Substitutions in a 78-residue minibinder against a Bacteroidota BACON domain-containing protein

Target sequence: MWKYFMIILTAMCCVCCKEKNTLPLKISTRQIEVAKAGGEYNVTITGDKWWLLPYVMIDRKYIDEVKVSYEGEGNKKLPVKIEGEWFTLLQKDNETLYIKIAGNDTGKDRTLLILLQSYNYFPDVLVIQKGK

Starting binder: SKLEKLIKKAEKFIEETESPSKKKIGRIFIEIIKENPDISVGNLSVEMYKAMKEEGVPKDEEAGETVKAFVREYHLIQ

Predicted structure:
């Protein structure tokens, strides 16, 4: 199954790949390294419409015990904000993903994988936070 | 219709897979698109994950890839 979806995406992109970047979105960074103290970050995302998925991965495990805020009406609502124990994710506008990371008092490095969608494209942004 | 063909394809997938999780995800997909045949791909993803949480489907890599596969198929017929 995964191989067929990769082949389909590759075939669709190969017509456009001769001289151009074929990714549906341009994402300013796909990895953020965060100090123990935490921080706030903006990732610029352009090229097409995108939205958050209503879950994340923490330390490579899917987590859906998060608070998700939606915008839209009826069956057109999409996630715009996700709040976890130590992070806040917000689609500030059509081109900006805002990320707030709290201080890490666990003593161990931790990761947050932010999951995005633009139609049939599912990119991600990896946050790596030091524990020391 | 394209939607009816997709539903039949999903029903065949459910019948053929040995994974209880994949069967549940497939049934969730069919119910959502039958109930809302004009659902957007974004809202389809949201509703599938809500239903998976309610039905206790484990959210491992296999489940995530299965959801993506159904959403991609739905997108192709839009």
């Amino acid at each position: 199954m995964w191989k067929y979806f990769m082949i389909i995406l590759t075939a669709m992109c190969c017509v456009c790949c001769k001289e151009k970047n074929t990714l549906p979105l341009k994402i300013s960074t796909r990895q953020i390294e965060v100090a123990k103290a935490g921080g706030e970050y903006n990732v610029t995302i352009t090229g097409d419409k995108w939205w958050l998925l209503p879950y994340v991965m923490i330390d490579r495990k899917y987590i859906d015990e998060v608070k998700v805020s939606y915008e839209g009406e009826g069956n057109k609502k999409l996630p715009v904000k996700i709040e976890g124990e130590w992070f806040t994710l917000l689609q500030k506008d059509n081109e900006t993903l805002y990320i707030k990371i709290a201080g890490n008092d666990t003593g161990k490095d931790r990761t947050l994988l932010i999951l995005l969608q633009s139609y049939n494209y599912f990119p991600d942004v990896l946050v790596i936070q030091k524990g020391k | 219709s394209k939607l009816e063909k997709l539903i039949k394809k999903a029903e065949k997938f459910i019948e053929e897979t040995e994974s209880p999780s994949k069967k549940k995800i497939g049934r969730i997909f069919i119910e959502i698109i039958k109930e809302n045949p004009d659902i957007s791909v974004g809202n389809l993803s949201v509703e599938m994950y809500k239903a998976m949480k309610e039905e206790g489907v484990p959210k491992d890599e296999e489940a995530g890839e299965t959801v993506k596969a159904f959403v991609r198929e739905y997108h192709l017929i839009q």

The site combined strand residues of the target (Y62, I63, Y70, L78, P79) with loop residues, including W51, P54, Y55, D64, N75 to K77, Q117, Y119, N120 and F122. The starting binder met this aromatic-rich surface with helices 3 and 4 and the loop between them. All structures were computed, and every change in binding reflects a model's assessment of the interface, not a measurement.

1. G64V, in binder helix 4, was predicted to stabilize the complex greatly. Glycine had only grazed target Y62, whereas valine packed against both Y62 and Y55, probably filling a gap beside the two rings. The binder shifted, and its N43 stopped packing on target N75. This mutant became the current lead.

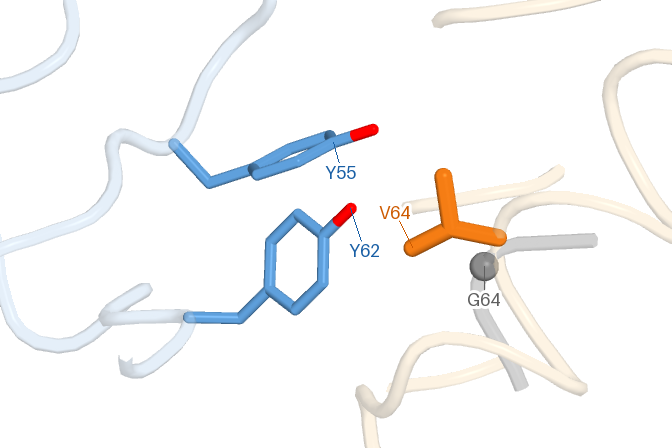
G64V with target Y55 and Y62, showing the old side chain in gray, the new one in orange and target residues in blue. Dashes in these pictures mark polar contacts in a single prediction; only those that persist from model to model count as bonds in the text.

2. N36Q, in a binder loop, left predicted binding essentially unchanged. The longer amide turned a glancing contact with target N75 into a hydrogen bond, perhaps worth little at an edge where water competes. It was not kept.

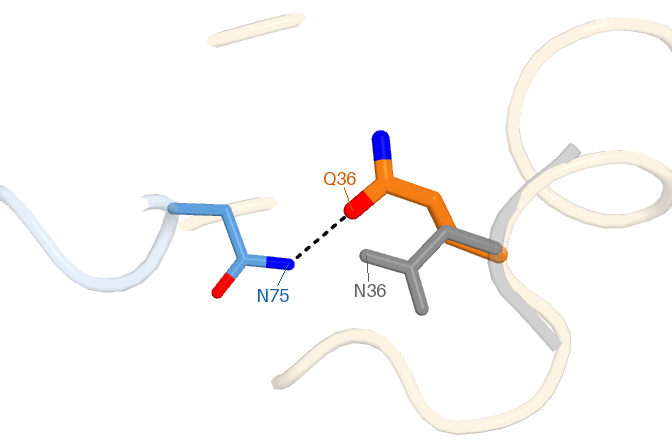
N36Q with target N75.

3. V41R, K59Q and V71Y together were predicted to diminish binding severely. Binder V41 had packed on target Y119, K59 had lain against Y55 and Y62 while forming a salt bridge with D64, and V71 had brushed Q117, Y119 and F122. The mutant could not be placed reliably, so the new contacts were unknown and no single substitution could be blamed.

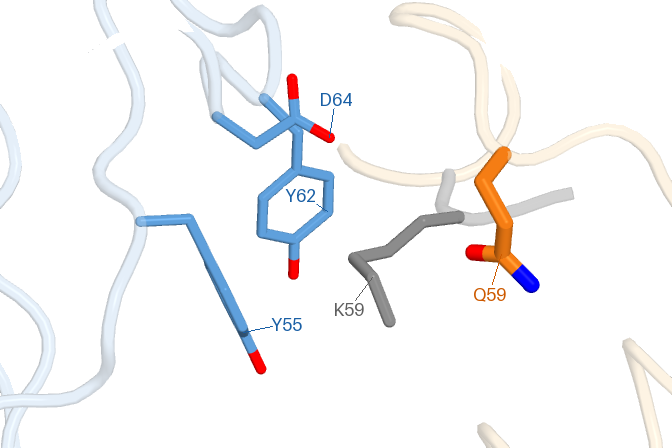
K59Q with target Y55, Y62 and D64.

4. With K9V and K50I, the binder was predicted to bind much more weakly. In helix 3, K50 had packed on target Y70, which the shorter isoleucine hardly reached. V9 in helix 1 and L76 in helix 4 picked up contacts with target I8 and V15, outside the main site. The lost tyrosine packing may have mattered, but it was not tested alone.

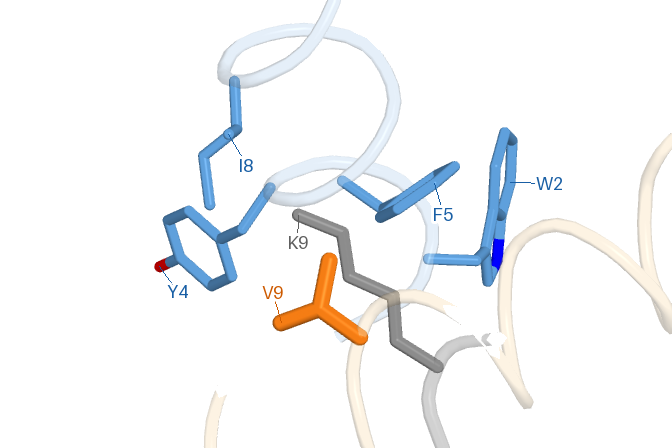
K9V with target W2, Y4, F5 and I8.

5. V46F with L76W was predicted to destabilize the complex greatly. Binder V46 had rested on target P79, while L76 had no consistent partner. No dependable binding arrangement emerged. A phenyl ring may have been too large for the space beside P79, although the tryptophan could also have been responsible.

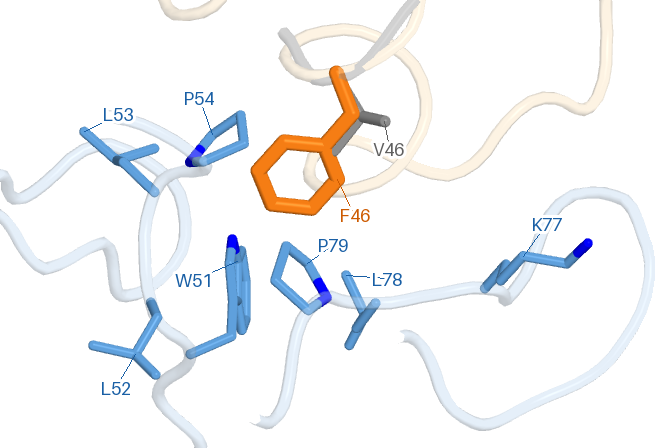
V46F with target W51, P54, L78 and P79.

6. Predicted binding was sharply reduced by K68F. This helix 4 lysine had packed on target F122, as the methylenes of lysine often do on aromatic rings. A second ring might seem a natural partner, but the mutant had no well-defined position on the target, leaving no contacts to explain the loss.

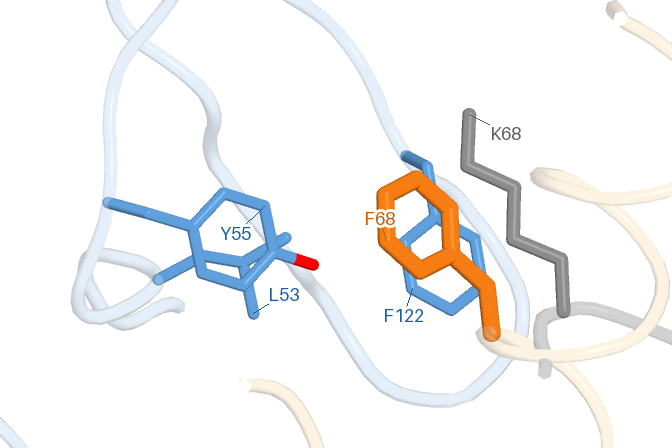
K68F with target L53, Y55 and F122.

7. H75Y and L76A, near the end of helix 4, were predicted to boost binding. Tyrosine packed on target Y119 and N120 as histidine had, possibly covering them better with its larger ring. Neither residue at binder position 76 made lasting contact. The tyrosine was thus the likelier contributor, and both substitutions entered the current lead.

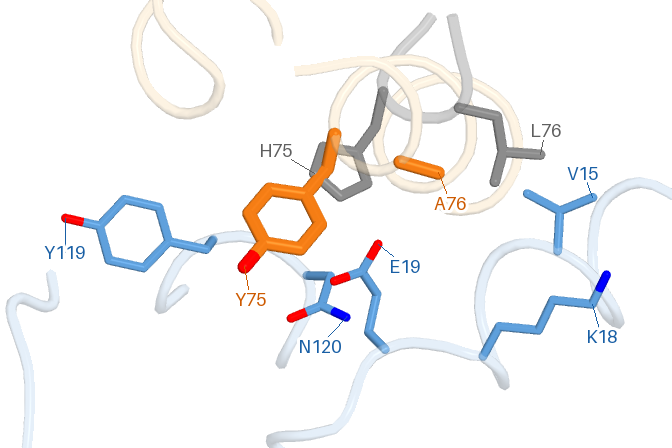
H75Y and L76A with target V15, K18, E19, Y119 and N120.

8. The Y49H mutant was predicted to bind more tightly. In helix 3, histidine retained the packing and hydrogen bond that tyrosine had made with target Y55, but gave up P54 as the binder shifted. The smaller ring may have allowed better seating, though the contacts alone did not account for the gain. H49 was carried forward.

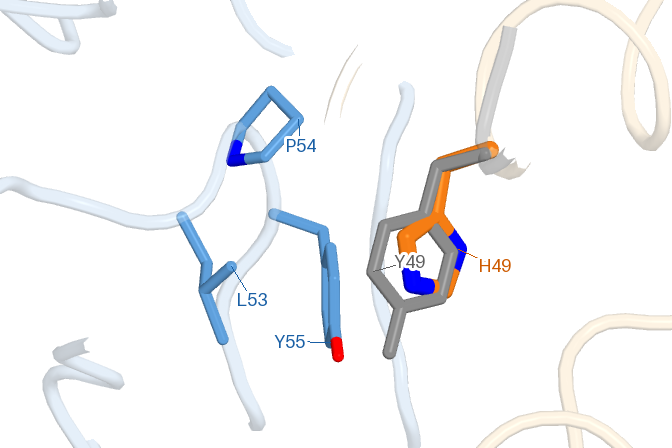
Y49H with target L53, P54 and Y55.

9. Combining G42Y, K68Q and Y75V greatly reduced predicted binding. Where binder G42 in helix 3 had made only light contact, tyrosine packed on target W51, L78 and P79. Q68 still met target F122, but V75 scarcely reached Y119 and N120. The binder moved, and its K53 lost target D64. The added packing did not compensate, and the individual effects could not be separated.

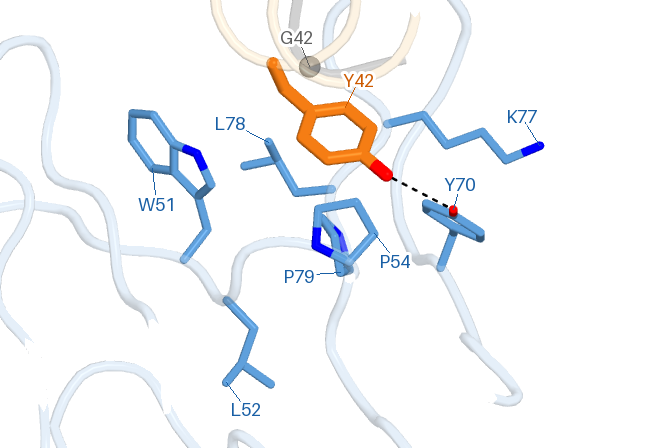
G42Y with target W51, L78 and P79.

10. For S45T, in helix 3, predicted binding stayed about the same. Threonine preserved the serine's hydrogen bond to target Q117 and added packing on that residue, suggesting that the extra methyl was tolerated but unnecessary. The current lead kept serine.

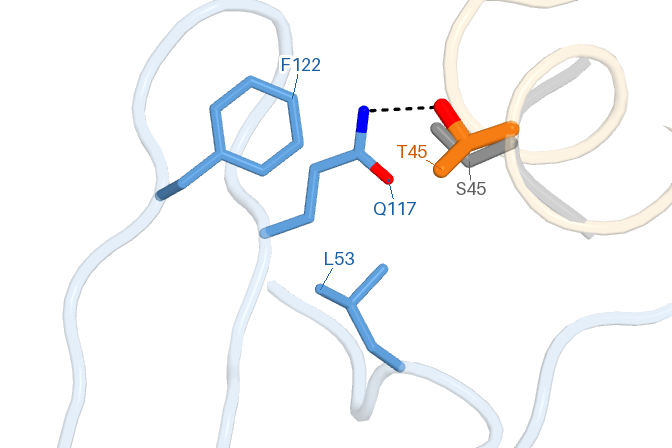
S45T with target L53, Q117 and F122.

11. K68A was predicted to diminish binding greatly. Alanine still contacted target F122, so contact alone did not explain the result. Since both a larger ring and a small methyl had fared badly here, lysine's flexible reach, its charge or both probably mattered.

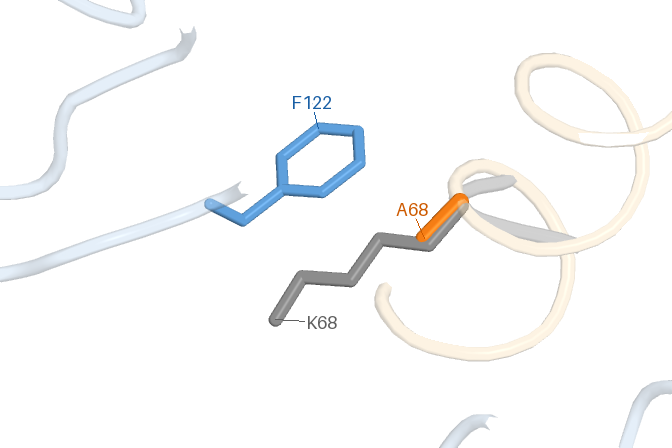
K68A with target F122, with the old binder overlaid on the new pose.

12. S45P and K68P were predicted to leave the complex far less stable. Binder position 45 exchanged its hydrogen bond to target Q117 for packing on L53, while P68 remained against F122. The binder shifted, gaining hydrogen bonds from S40 and V41 to target N75 and Q117 but losing the one from H49 to target Y55. Proline lacks a backbone NH and may have strained both helices.

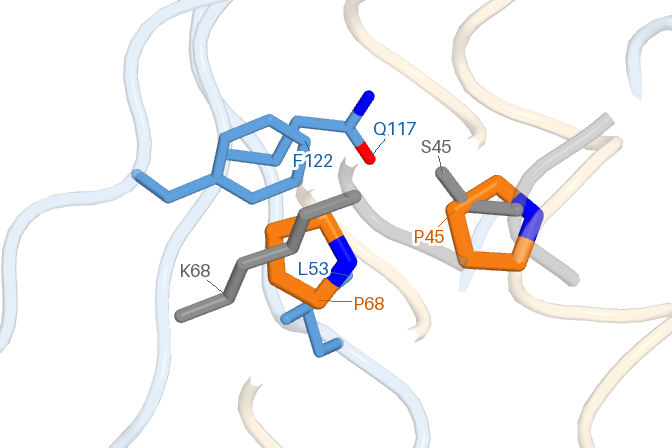
S45P and K68P with target L53, Q117 and F122.

13. Predicted binding improved with V41A, K53R and K59L. Binder A41 let go of target W51, kept Y119 and made a backbone hydrogen bond to Q117. L59 preserved the packing on target Y55, Y62 and D64 without lysine's salt bridge. R53 now supplied a salt bridge to D64, replacing K53's hydrogen bond to its backbone. Binder H49 also moved its hydrogen bond from target Y55 to D64 and packed on P54 and D64. Dividing the packing and charge pairing between leucine and arginine may have helped, but no substitution was isolated. All three joined the current lead.

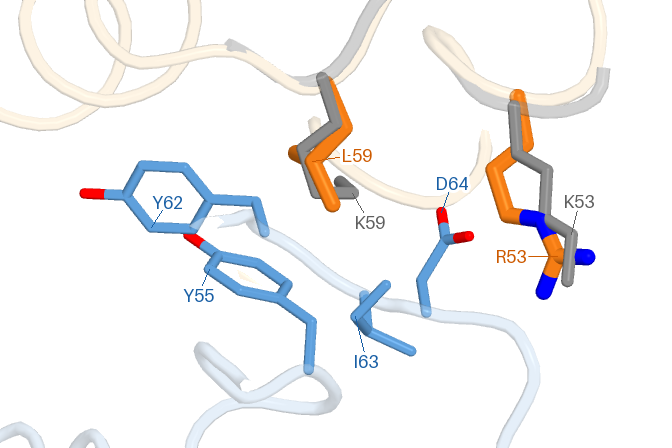
K59L and K53R with target Y55, Y62, I63 and D64.

14. The mutant carrying R53D, E61R and Y75E was predicted to bind far more weakly. Binder D53 put a negative charge beside target D64, plausibly turning attraction into repulsion. E75 kept target Y119 but lost N120, and R61, like the glutamate before it, only skimmed Y62. Positions 53 and 75 were the likelier causes.

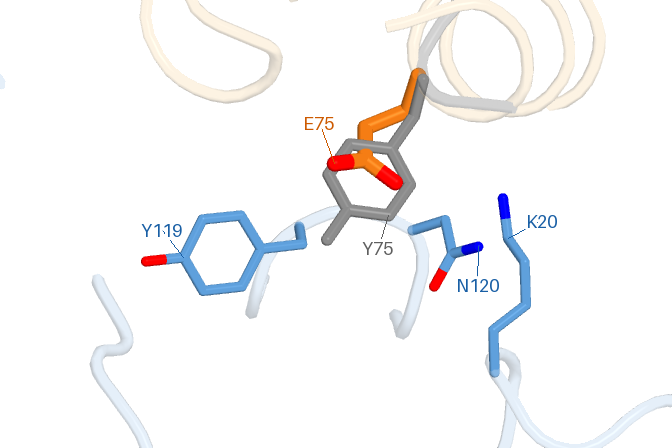
Y75E with target K20, Y119 and N120.

15. E61V and A76F, both in helix 4, made no appreciable difference to predicted binding. V61 stayed at the fringe of target Y62, and F76 gained only a faint contact with N120. Both apparently lay too far out for added hydrophobicity to help, and neither was retained.

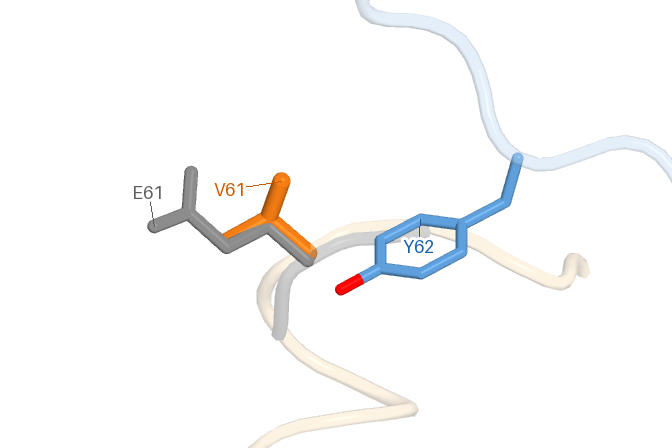
E61V with target Y62.

16. S45P, H49Y and Y75H were predicted to destabilize the complex greatly. Binder P45 lost the hydrogen bond to target Q117, Y49 hydrogen-bonded to Y55 instead of D64, and H75 still packed on Y119 and N120. Binder A41 and R53 lost their packing on target Y119 and D64, respectively. The mutant combined a helix proline with two reversions to starting residues, so the damage may have been shared.

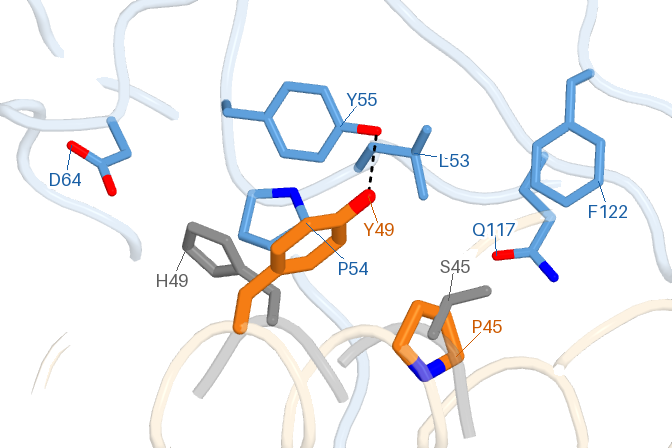
H49Y and S45P with target P54, Y55, D64 and Q117.

17. After D60V, in the binder loop preceding helix 4, predicted binding was effectively unchanged. Both side chains merely brushed target Y62, suggesting a peripheral position. Binder V64 stopped packing on target Y55 without an evident penalty. The substitution was not adopted.

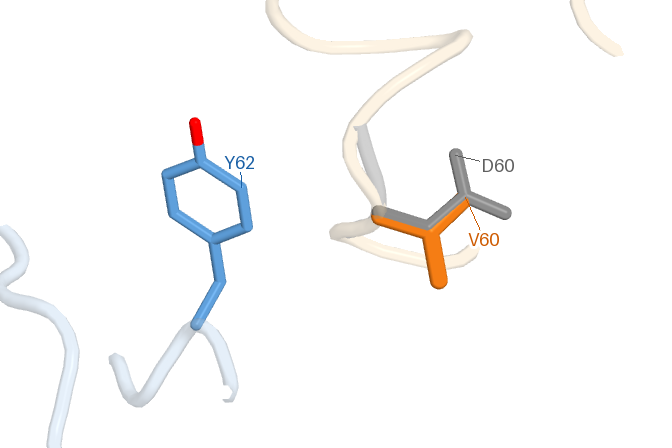
D60V with target Y62, with the old binder overlaid on the new pose.

The best design was mutant 13, carrying V41A, Y49H, K53R, K59L, G64V, H75Y and L76A. It had a confidently modelled interface and was predicted to bind far more tightly than the starting binder.

Final binder: SKLEKLIKKAEKFIEETESPSKKKIGRIFIEIIKENPDISAGNLSVEMHKAMREEGVPLDEEAVETVKAFVREYYAIQ

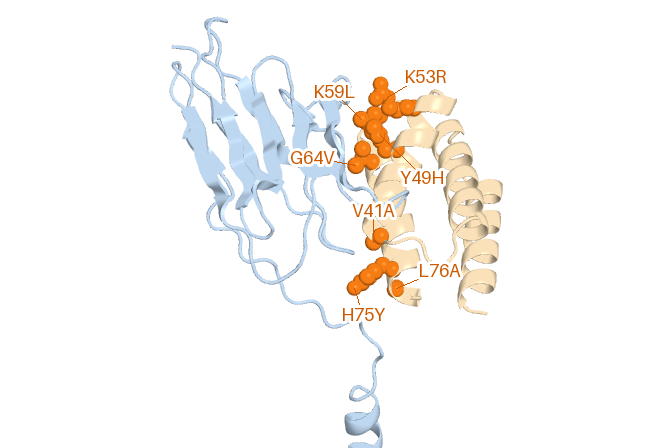
The final complex, with the target in pale blue, the binder in pale orange and side chains that differ from the start as orange spheres.

The predictions favored compact hydrophobic side chains against target Y55 and Y62: valine at binder position 64, the largest gain traced to one substitution, with leucine at 59 alongside. Near target D64 they favored histidine at binder 49 and a positive charge at 53. Target F122 was best served by lysine at binder 68, accompanied by V71 and R72, and target Y119 and N120 by tyrosine at binder 75. A small hydroxyl side chain at binder 45 suited target Q117. Binder A41 and V46 provided compact contacts with target Y119 and P79, while N43 hydrogen-bonded to the backbone of target K77.

The predictions argued most directly against replacing binder K68. On the weaker evidence of combined substitutions, they also disfavored helix prolines, an acid facing target D64, bulky residues at binder 41, 42, 46 or 71, isoleucine at 50, and valine or glutamate at 75. The substitutions at binder 36, 60 and 61, on the rim of the site, offered no predicted benefit.